Q: The target is a HypC/HybG/HupF family hydrogenase formation chaperone from Actinomadura.

Target sequence: MCLEQVGRVVTTGDGRAVVARGKARAVVSLVILTLEGVPVVSGDWLVMHSGIAVRKISAEEAAGMAAVRDGAGGRRP

Starting minibinder: SSEVAREFRKFIREIFRISDKEVIKEVKRMAKVMREEGIDEEKLKRIYKKLRKRGRGKPRKEVDRVLDNTPDEDIVRMIKALA

A: All structures and binding effects here are computed predictions, with no experimental test behind them.

Q: In the binder, Leu51 rests against target Leu35 and Glu36, and Met78 against target Val31, Ile32 and Leu35. How would you characterise the impact of Leu51 to Phe with Met78 to His on the bound state?

A: It is predicted to be strongly destabilised, so the starting design stays as the reference. No reliable binding pose emerges. Histidine may be too polar for that hydrophobic patch, or phenylalanine too bulky, but the two effects cannot be separated.

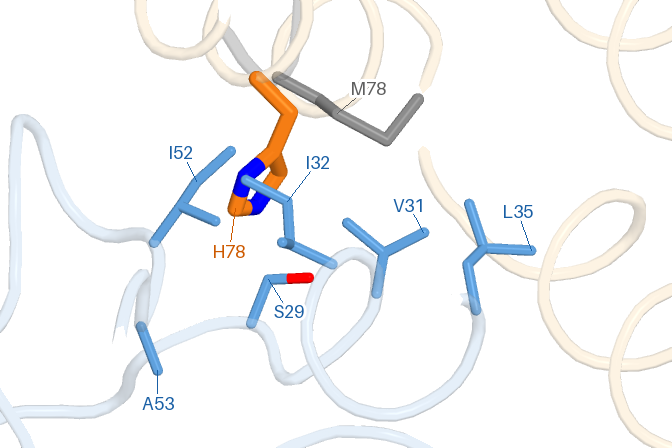
Met78 to His is overlaid on the reference pose, with the old side chain gray, the new one orange, and target residues including Val31, Ile32 and Leu35 blue. Each close-up shows one of several predicted models, with close polar atoms joined by dashes; the text follows the consensus of the predictions, so the two can differ.

Q: Binder Val66 contacts target Val31 and Thr34, while binder Ala81 grazes target Ile32 and Val54. Does Val66 to Asp with Ala81 to Ser retain, exceed or fall short of the reference's binding?

A: It falls far short in the prediction, and the binder cannot be placed with confidence. Burying aspartate's charge against target Val31 is a plausible cost, though the serine may contribute.

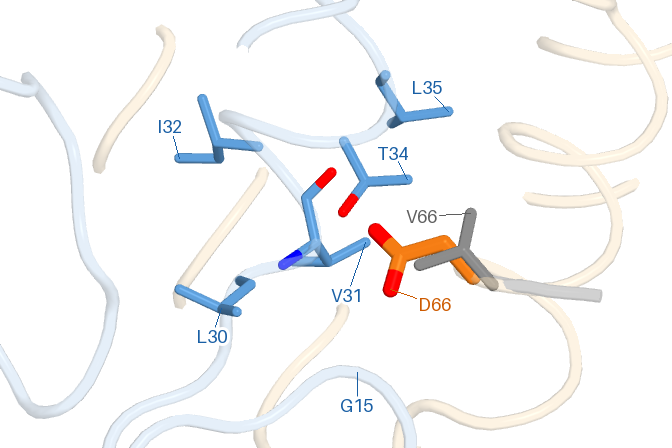
Val66 to Asp is overlaid on the reference pose near target Val31, Thr34 and Leu35.

Q: Does changing only binder Met78 to Asp, beside target Val31, Ile32 and Leu35, lose affinity?

A: Yes, predicted affinity is lost, and the pose is uncertain. These hydrophobic side chains probably need a nonpolar partner, and they offer a short carboxylate nothing to replace its surrounding water.

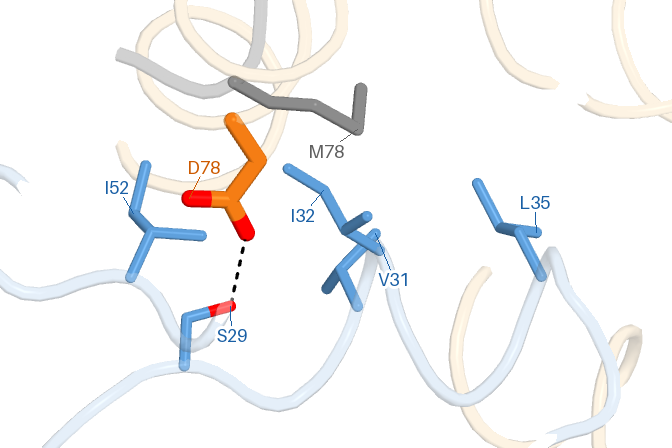
Met78 to Asp is shown with target Val31, Ile32 and Leu35.

Q: Binder Lys50 brushes target Glu36, binder Arg54 lies against it, and binder Asp74 just reaches target Ser29 and Ile52. How's binding affected by Lys50 to Arg, Arg54 to Lys and Asp74 to Tyr?

A: Very negatively, by prediction, leaving no dependable contacts to explain why. Trading a small acid for an aromatic ring is the biggest chemical change, but this variant does not isolate it.

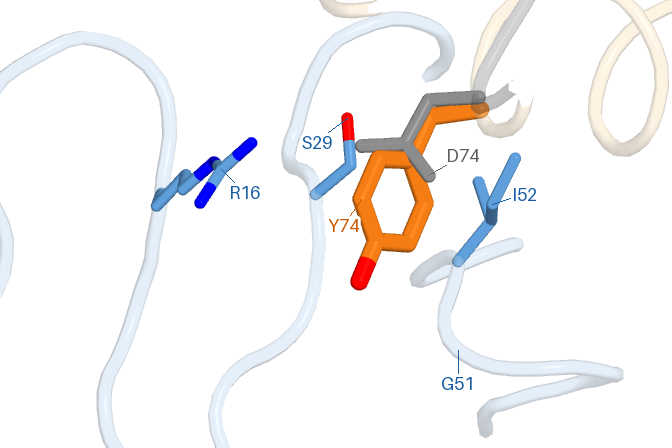
Asp74 to Tyr is overlaid on the reference pose near target Arg16, Ser29 and Ile52.

Q: Does binder Asp74 to Glu, at that same light contact with target Ser29 and Ile52, reduce affinity?

A: No, predicted affinity increases, and this variant becomes the reference. Glu74 forms a salt bridge with target Arg16 and a hydrogen bond to target Ser29, probably because the extra methylene extends its reach. Elsewhere, binder Lys50 now packs and forms a salt bridge with target Glu36, and binder Arg77 hydrogen-bonds to the backbone of target Ser50.

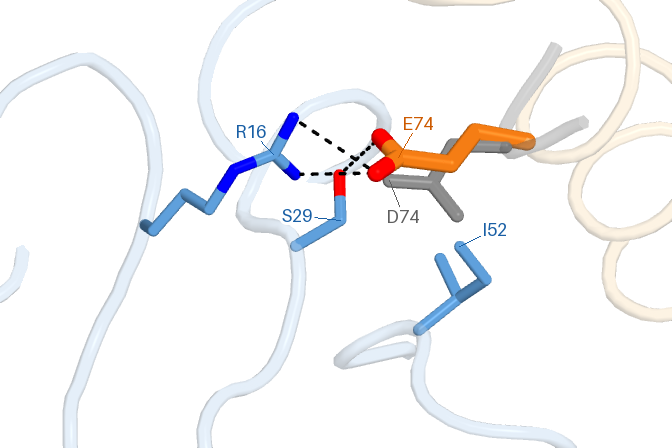
Asp74 to Glu is shown with target Arg16, Ser29 and Ile52.

Q: Binder Lys58, in a loop, has no steady contact, and Ala81, in the binder's fifth helix, now rests on target His49. What do Lys58 to Val and Ala81 to Ile do to the bound state?

A: The modelled complex is stabilised, and both substitutions carry forward. Ile81 nestles among target Ile32, His49, Ile52 and Val54, while Val58 skims target Thr34, Leu35 and Gly37. Binder Arg54 takes over the salt bridge to target Glu36 as binder Lys50 lets go. Fuller hydrophobic packing by isoleucine is a likely explanation, although neither substitution appears alone.

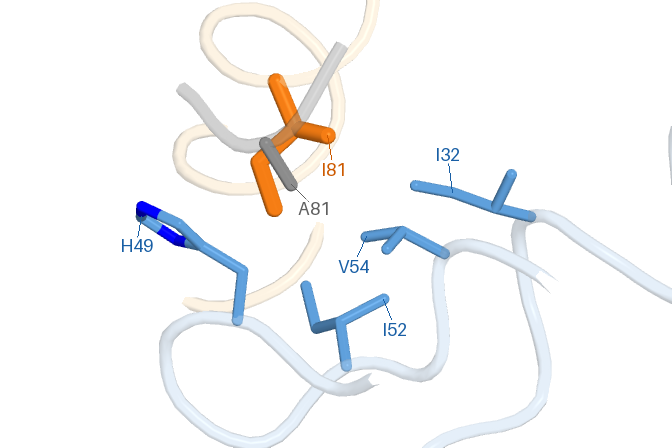
Ala81 to Ile is shown with target Ile32, His49, Ile52 and Val54.

Q: Binder Arg54 has that salt bridge, and binder Val63 contacts target Leu35. Does Arg54 to Glu with Val63 to Ser retain, exceed or fall short of the reference's binding?

A: It roughly retains the predicted binding, and the reference is unchanged. Glu54 still lies against target Glu36 without the bridge, and Ser63 hardly reaches target Leu35. Binder neighbours may compensate: Lys50 pairs with that glutamate again, and Leu67 settles against the leucine.

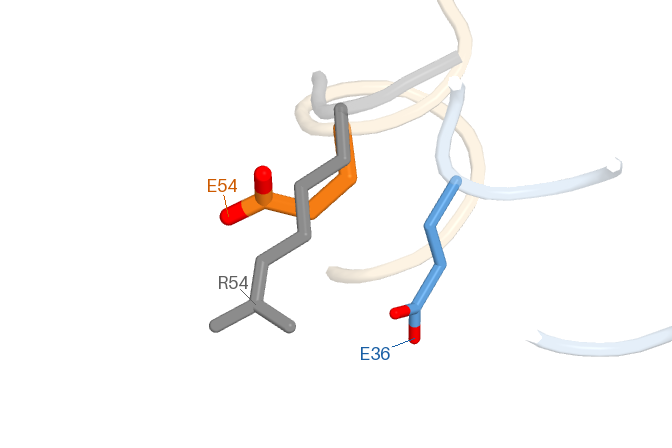
Arg54 to Glu is shown with target Glu36.

Q: Binder Leu51 sits against target Leu35, and binder Glu74 pairs with target Arg16. Does the variant with Leu51 to Asn and Glu74 to Met lose affinity?

A: Yes, a large loss is predicted, with no trustworthy pose. Asparagine puts a polar group at a hydrophobic contact, and methionine cannot form a salt bridge. Either could matter.

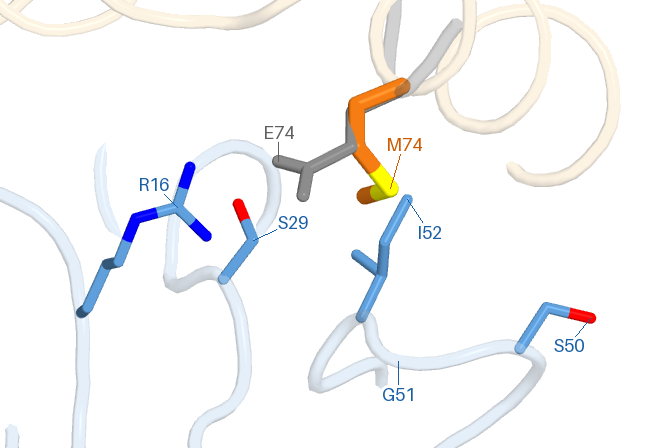
Glu74 to Met is overlaid on the reference pose near target Arg16, Ser29 and Ile52.

Q: Binder Tyr48 makes no lasting target contact, and binder Glu62 leans on target Thr34. How's binding affected by Tyr48 to Ala and Glu62 to Val?

A: Positively, in the prediction, making this the reference. Ala48 also lacks steady contact, Val62 only brushes target Thr34, and binder Phe16 gains contact with target Leu35. The helices may settle differently, but the substituted residues' own contacts do not explain the gain.

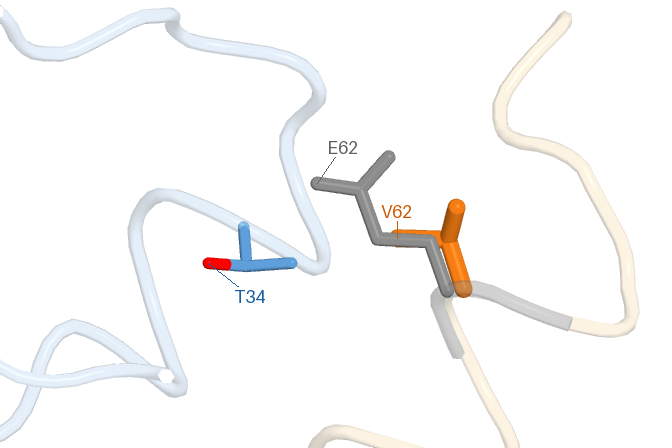
Glu62 to Val is shown with target Thr34.

Q: In this reference, binder Lys50 and Glu74 form salt bridges with target Glu36 and Arg16 respectively, and binder Asn69 grazes that arginine. Do Lys50 to Arg, Asn69 to Gln and Glu74 to Asp reduce affinity?

A: No, computed affinity increases, and all three enter the reference. Arg50 keeps the bridge, while Gln69 lies against target Asp14 and hydrogen-bonds to the backbone of target Gly15. Asp74 gives up its bridge for light contact with target Ser29 and Ile52, and binder Arg77 loses its hydrogen bond. Glutamine's longer reach may help outweigh those losses, though the credit belongs to the combination.

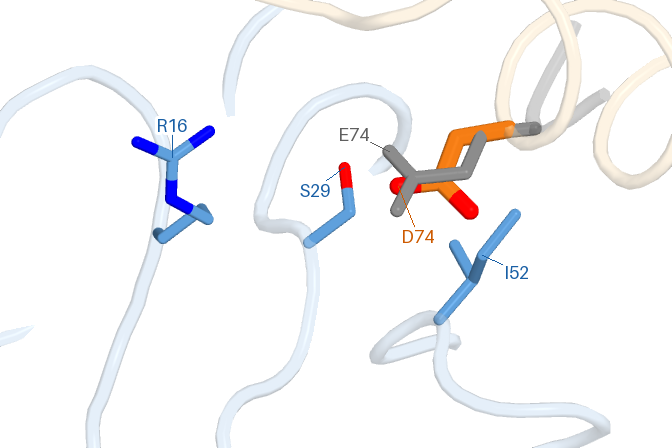
Glu74 to Asp is shown with target Arg16, Ser29 and Ile52.

Q: Gly55, in the binder's third helix, lightly touches target Leu35 and Glu36. How would you characterise the impact of Gly55 to Ala?

A: The modelled bound state is destabilised. Ala55 keeps only the faint contact with target Leu35. The added methyl may crowd this spot, or the backbone may prefer glycine's flexibility.

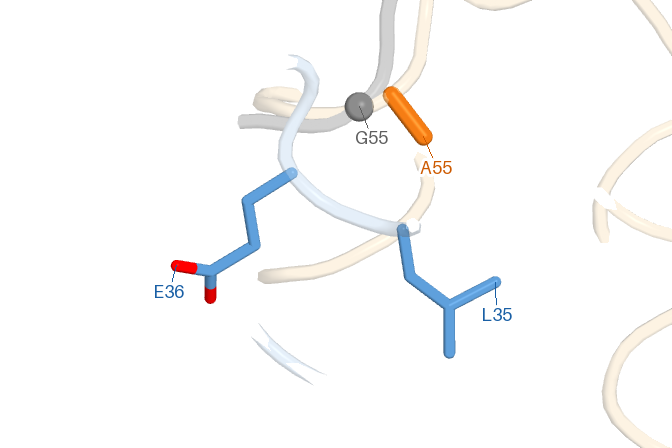
Gly55 to Ala is shown with target Leu35 and Glu36.

Q: Pro71, in a binder loop, has no persistent target contact. Does Pro71 to Asp match, exceed or fall short of the reference?

A: Its predicted binding falls far short, and no pose is convincing. Proline restricts the backbone, so it may hold the loop in a shape that positions the neighbouring helices.

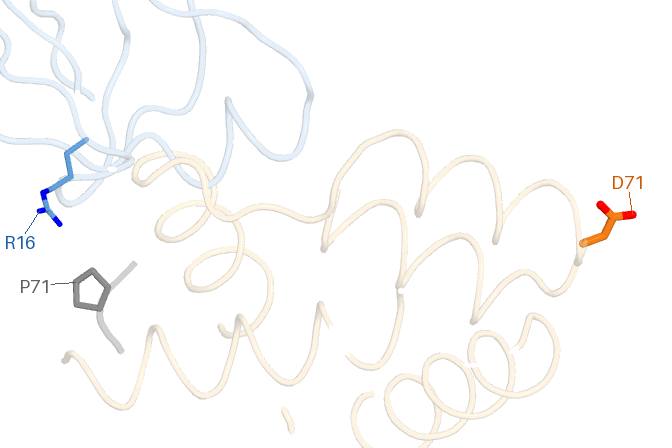
Pro71 to Asp is overlaid on the reference pose near target Arg16.

Q: Binder Asp74 skims target Ser29 and Ile52, and binder Leu82 rests on target Ile32. Does the variant with Asp74 to Glu and Leu82 to Phe lose affinity?

A: Yes, predicted affinity drops. Yet Glu74 regains the bridge to target Arg16, binder Arg77 again bonds to target Ser50's backbone, and Phe82 still contacts target Ile32. Since glutamate helps on its own in an earlier background, the ring may fit poorly, but the contacts do not establish that.

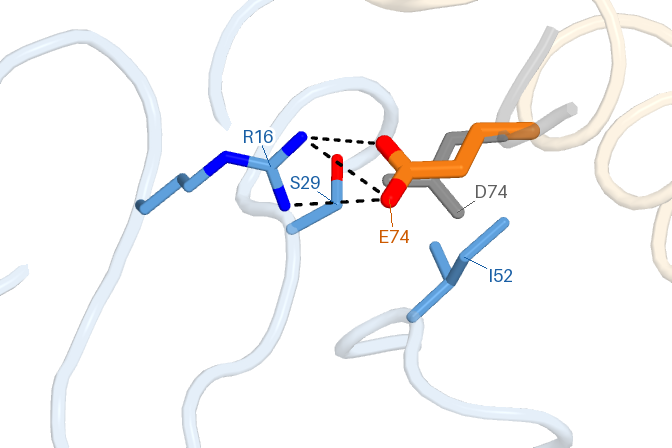
Asp74 to Glu is shown beside target Arg16, Ser29 and Ile52.

Q: Leu67, in the binder's fourth helix, only grazes target Val31 and Leu35. How's binding affected by Leu67 to Ile?

A: Very negatively in the model, with no reliable placement. The two residues are the same size, so shape probably matters: isoleucine branches nearer the backbone and may disturb the helix or its packing.

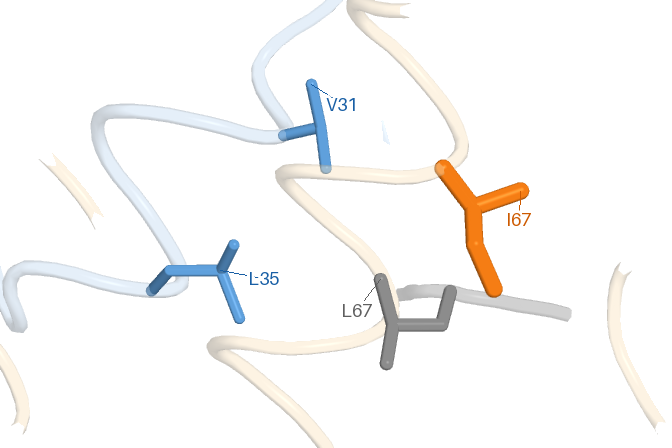
Leu67 to Ile is overlaid on the reference pose near target Val31 and Leu35.

Q: Binder loop residue Thr70 contacts target Val31, and binder Met78 covers target Val31, Ile32 and Leu35. Do Thr70 to Phe and Met78 to Trp reduce affinity?

A: Yes, expected affinity decreases sharply, and the pose is unresolved. Two large rings near the same target valine may overfill the space, however hydrophobic they are.

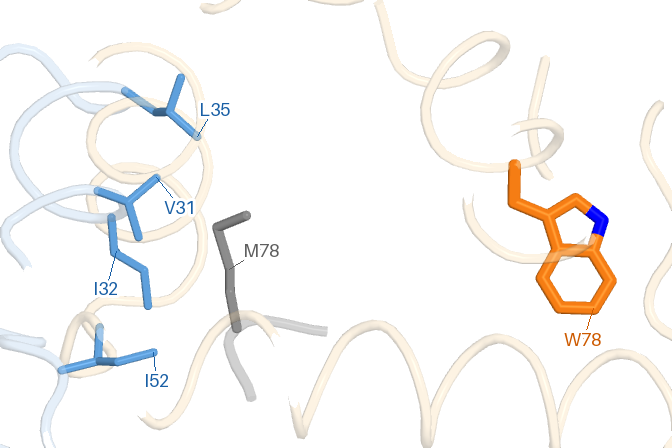
Met78 to Trp is overlaid on the reference pose near target Val31, Ile32 and Leu35.

Q: Val4, in the binder's first helix, has no regular target contact. What does Val4 to Met do to the bound state?

A: It is predicted to be essentially unaltered, and the reference stays. Met4 makes no steady contact either, which fits a position away from the interface.

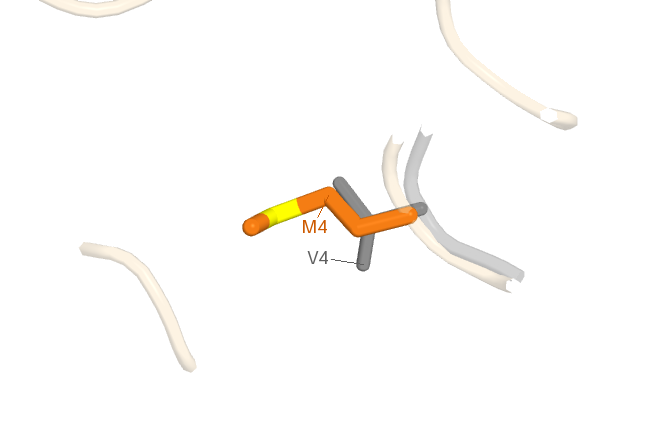
Val4 to Met is shown with no target residue close enough to draw.

Q: On the binder's fourth helix, Val62 brushes target Thr34, Val66 presses against target Val31, Thr34 and Leu35, and Leu67 grazes target Val31 and Leu35. Do Val62 to Thr, Val66 to Ala and Leu67 to Tyr together retain, exceed or fall short of the reference's binding?

A: They fall far short in the prediction. None of the three positions keeps a steady target contact. Alanine may leave a gap and tyrosine may crowd its neighbours, though their shares are unknown.

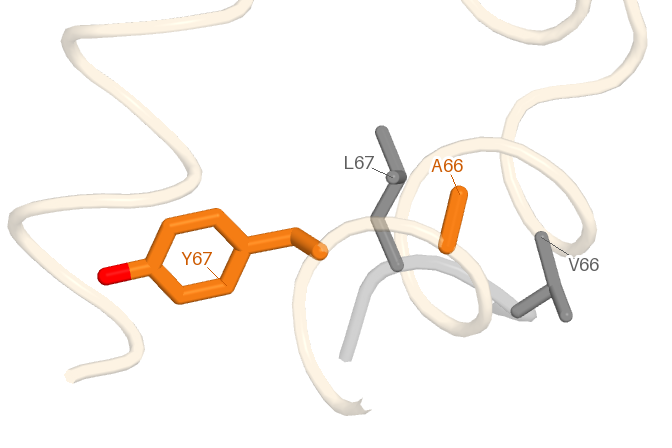
Val66 to Ala and Leu67 to Tyr are shown with the reference binder overlaid on the new pose and no target residue close enough to draw.

Q: Which design is best overall?

A: The current reference, whose predicted binding is far better than the start's, with a confidently modelled interface. It carries Tyr48 to Ala, Lys50 to Arg, Lys58 to Val, Glu62 to Val, Asn69 to Gln and Ala81 to Ile, with position 74 back at aspartate.

Final sequence: SSEVAREFRKFIREIFRISDKEVIKEVKRMAKVMREEGIDEEKLKRIAKRLRKRGRGVPRKVVDRVLDQTPDEDIVRMIKILA

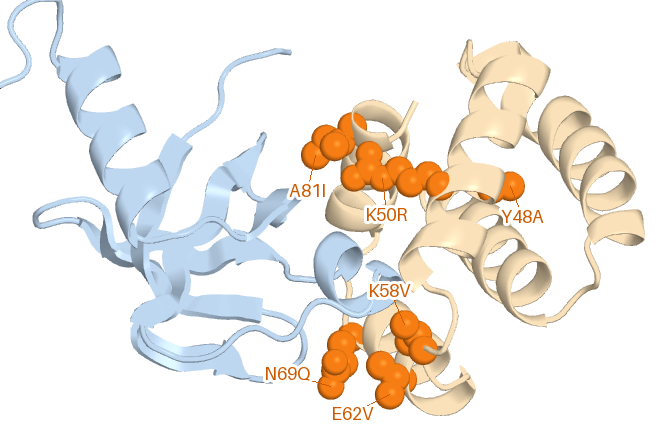
The final complex is shown with the target pale blue, the binder pale orange, and side chains that differ from the start as orange spheres.

Q: What does this target want from a binder?

A: The predictions favor well-fitted nonpolar cover for target Val31, Ile32 and Leu35. Binder Val66 and Met78 are central, supported by binder Ile12, Phe16, Val63, Thr70 and Leu82, while binder Ile81 extends the packing to target His49, Ile52 and Val54.

Around that patch, they favor a positive side chain at binder position 50 or 54 for target Glu36, and glutamine at binder position 69 for target Asp14 and Gly15. Every improved variant has an acid at binder position 74, although its bridge to target Arg16 is dispensable.

They also favor keeping binder Gly55, Leu67 and Pro71 despite little or no direct contact, and avoiding aspartate at binder position 78. Polar or bulky replacements at binder positions 51 and 78, a ring at 70, and a charged or smaller residue at 66 look risky too, though that evidence comes from combined substitutions.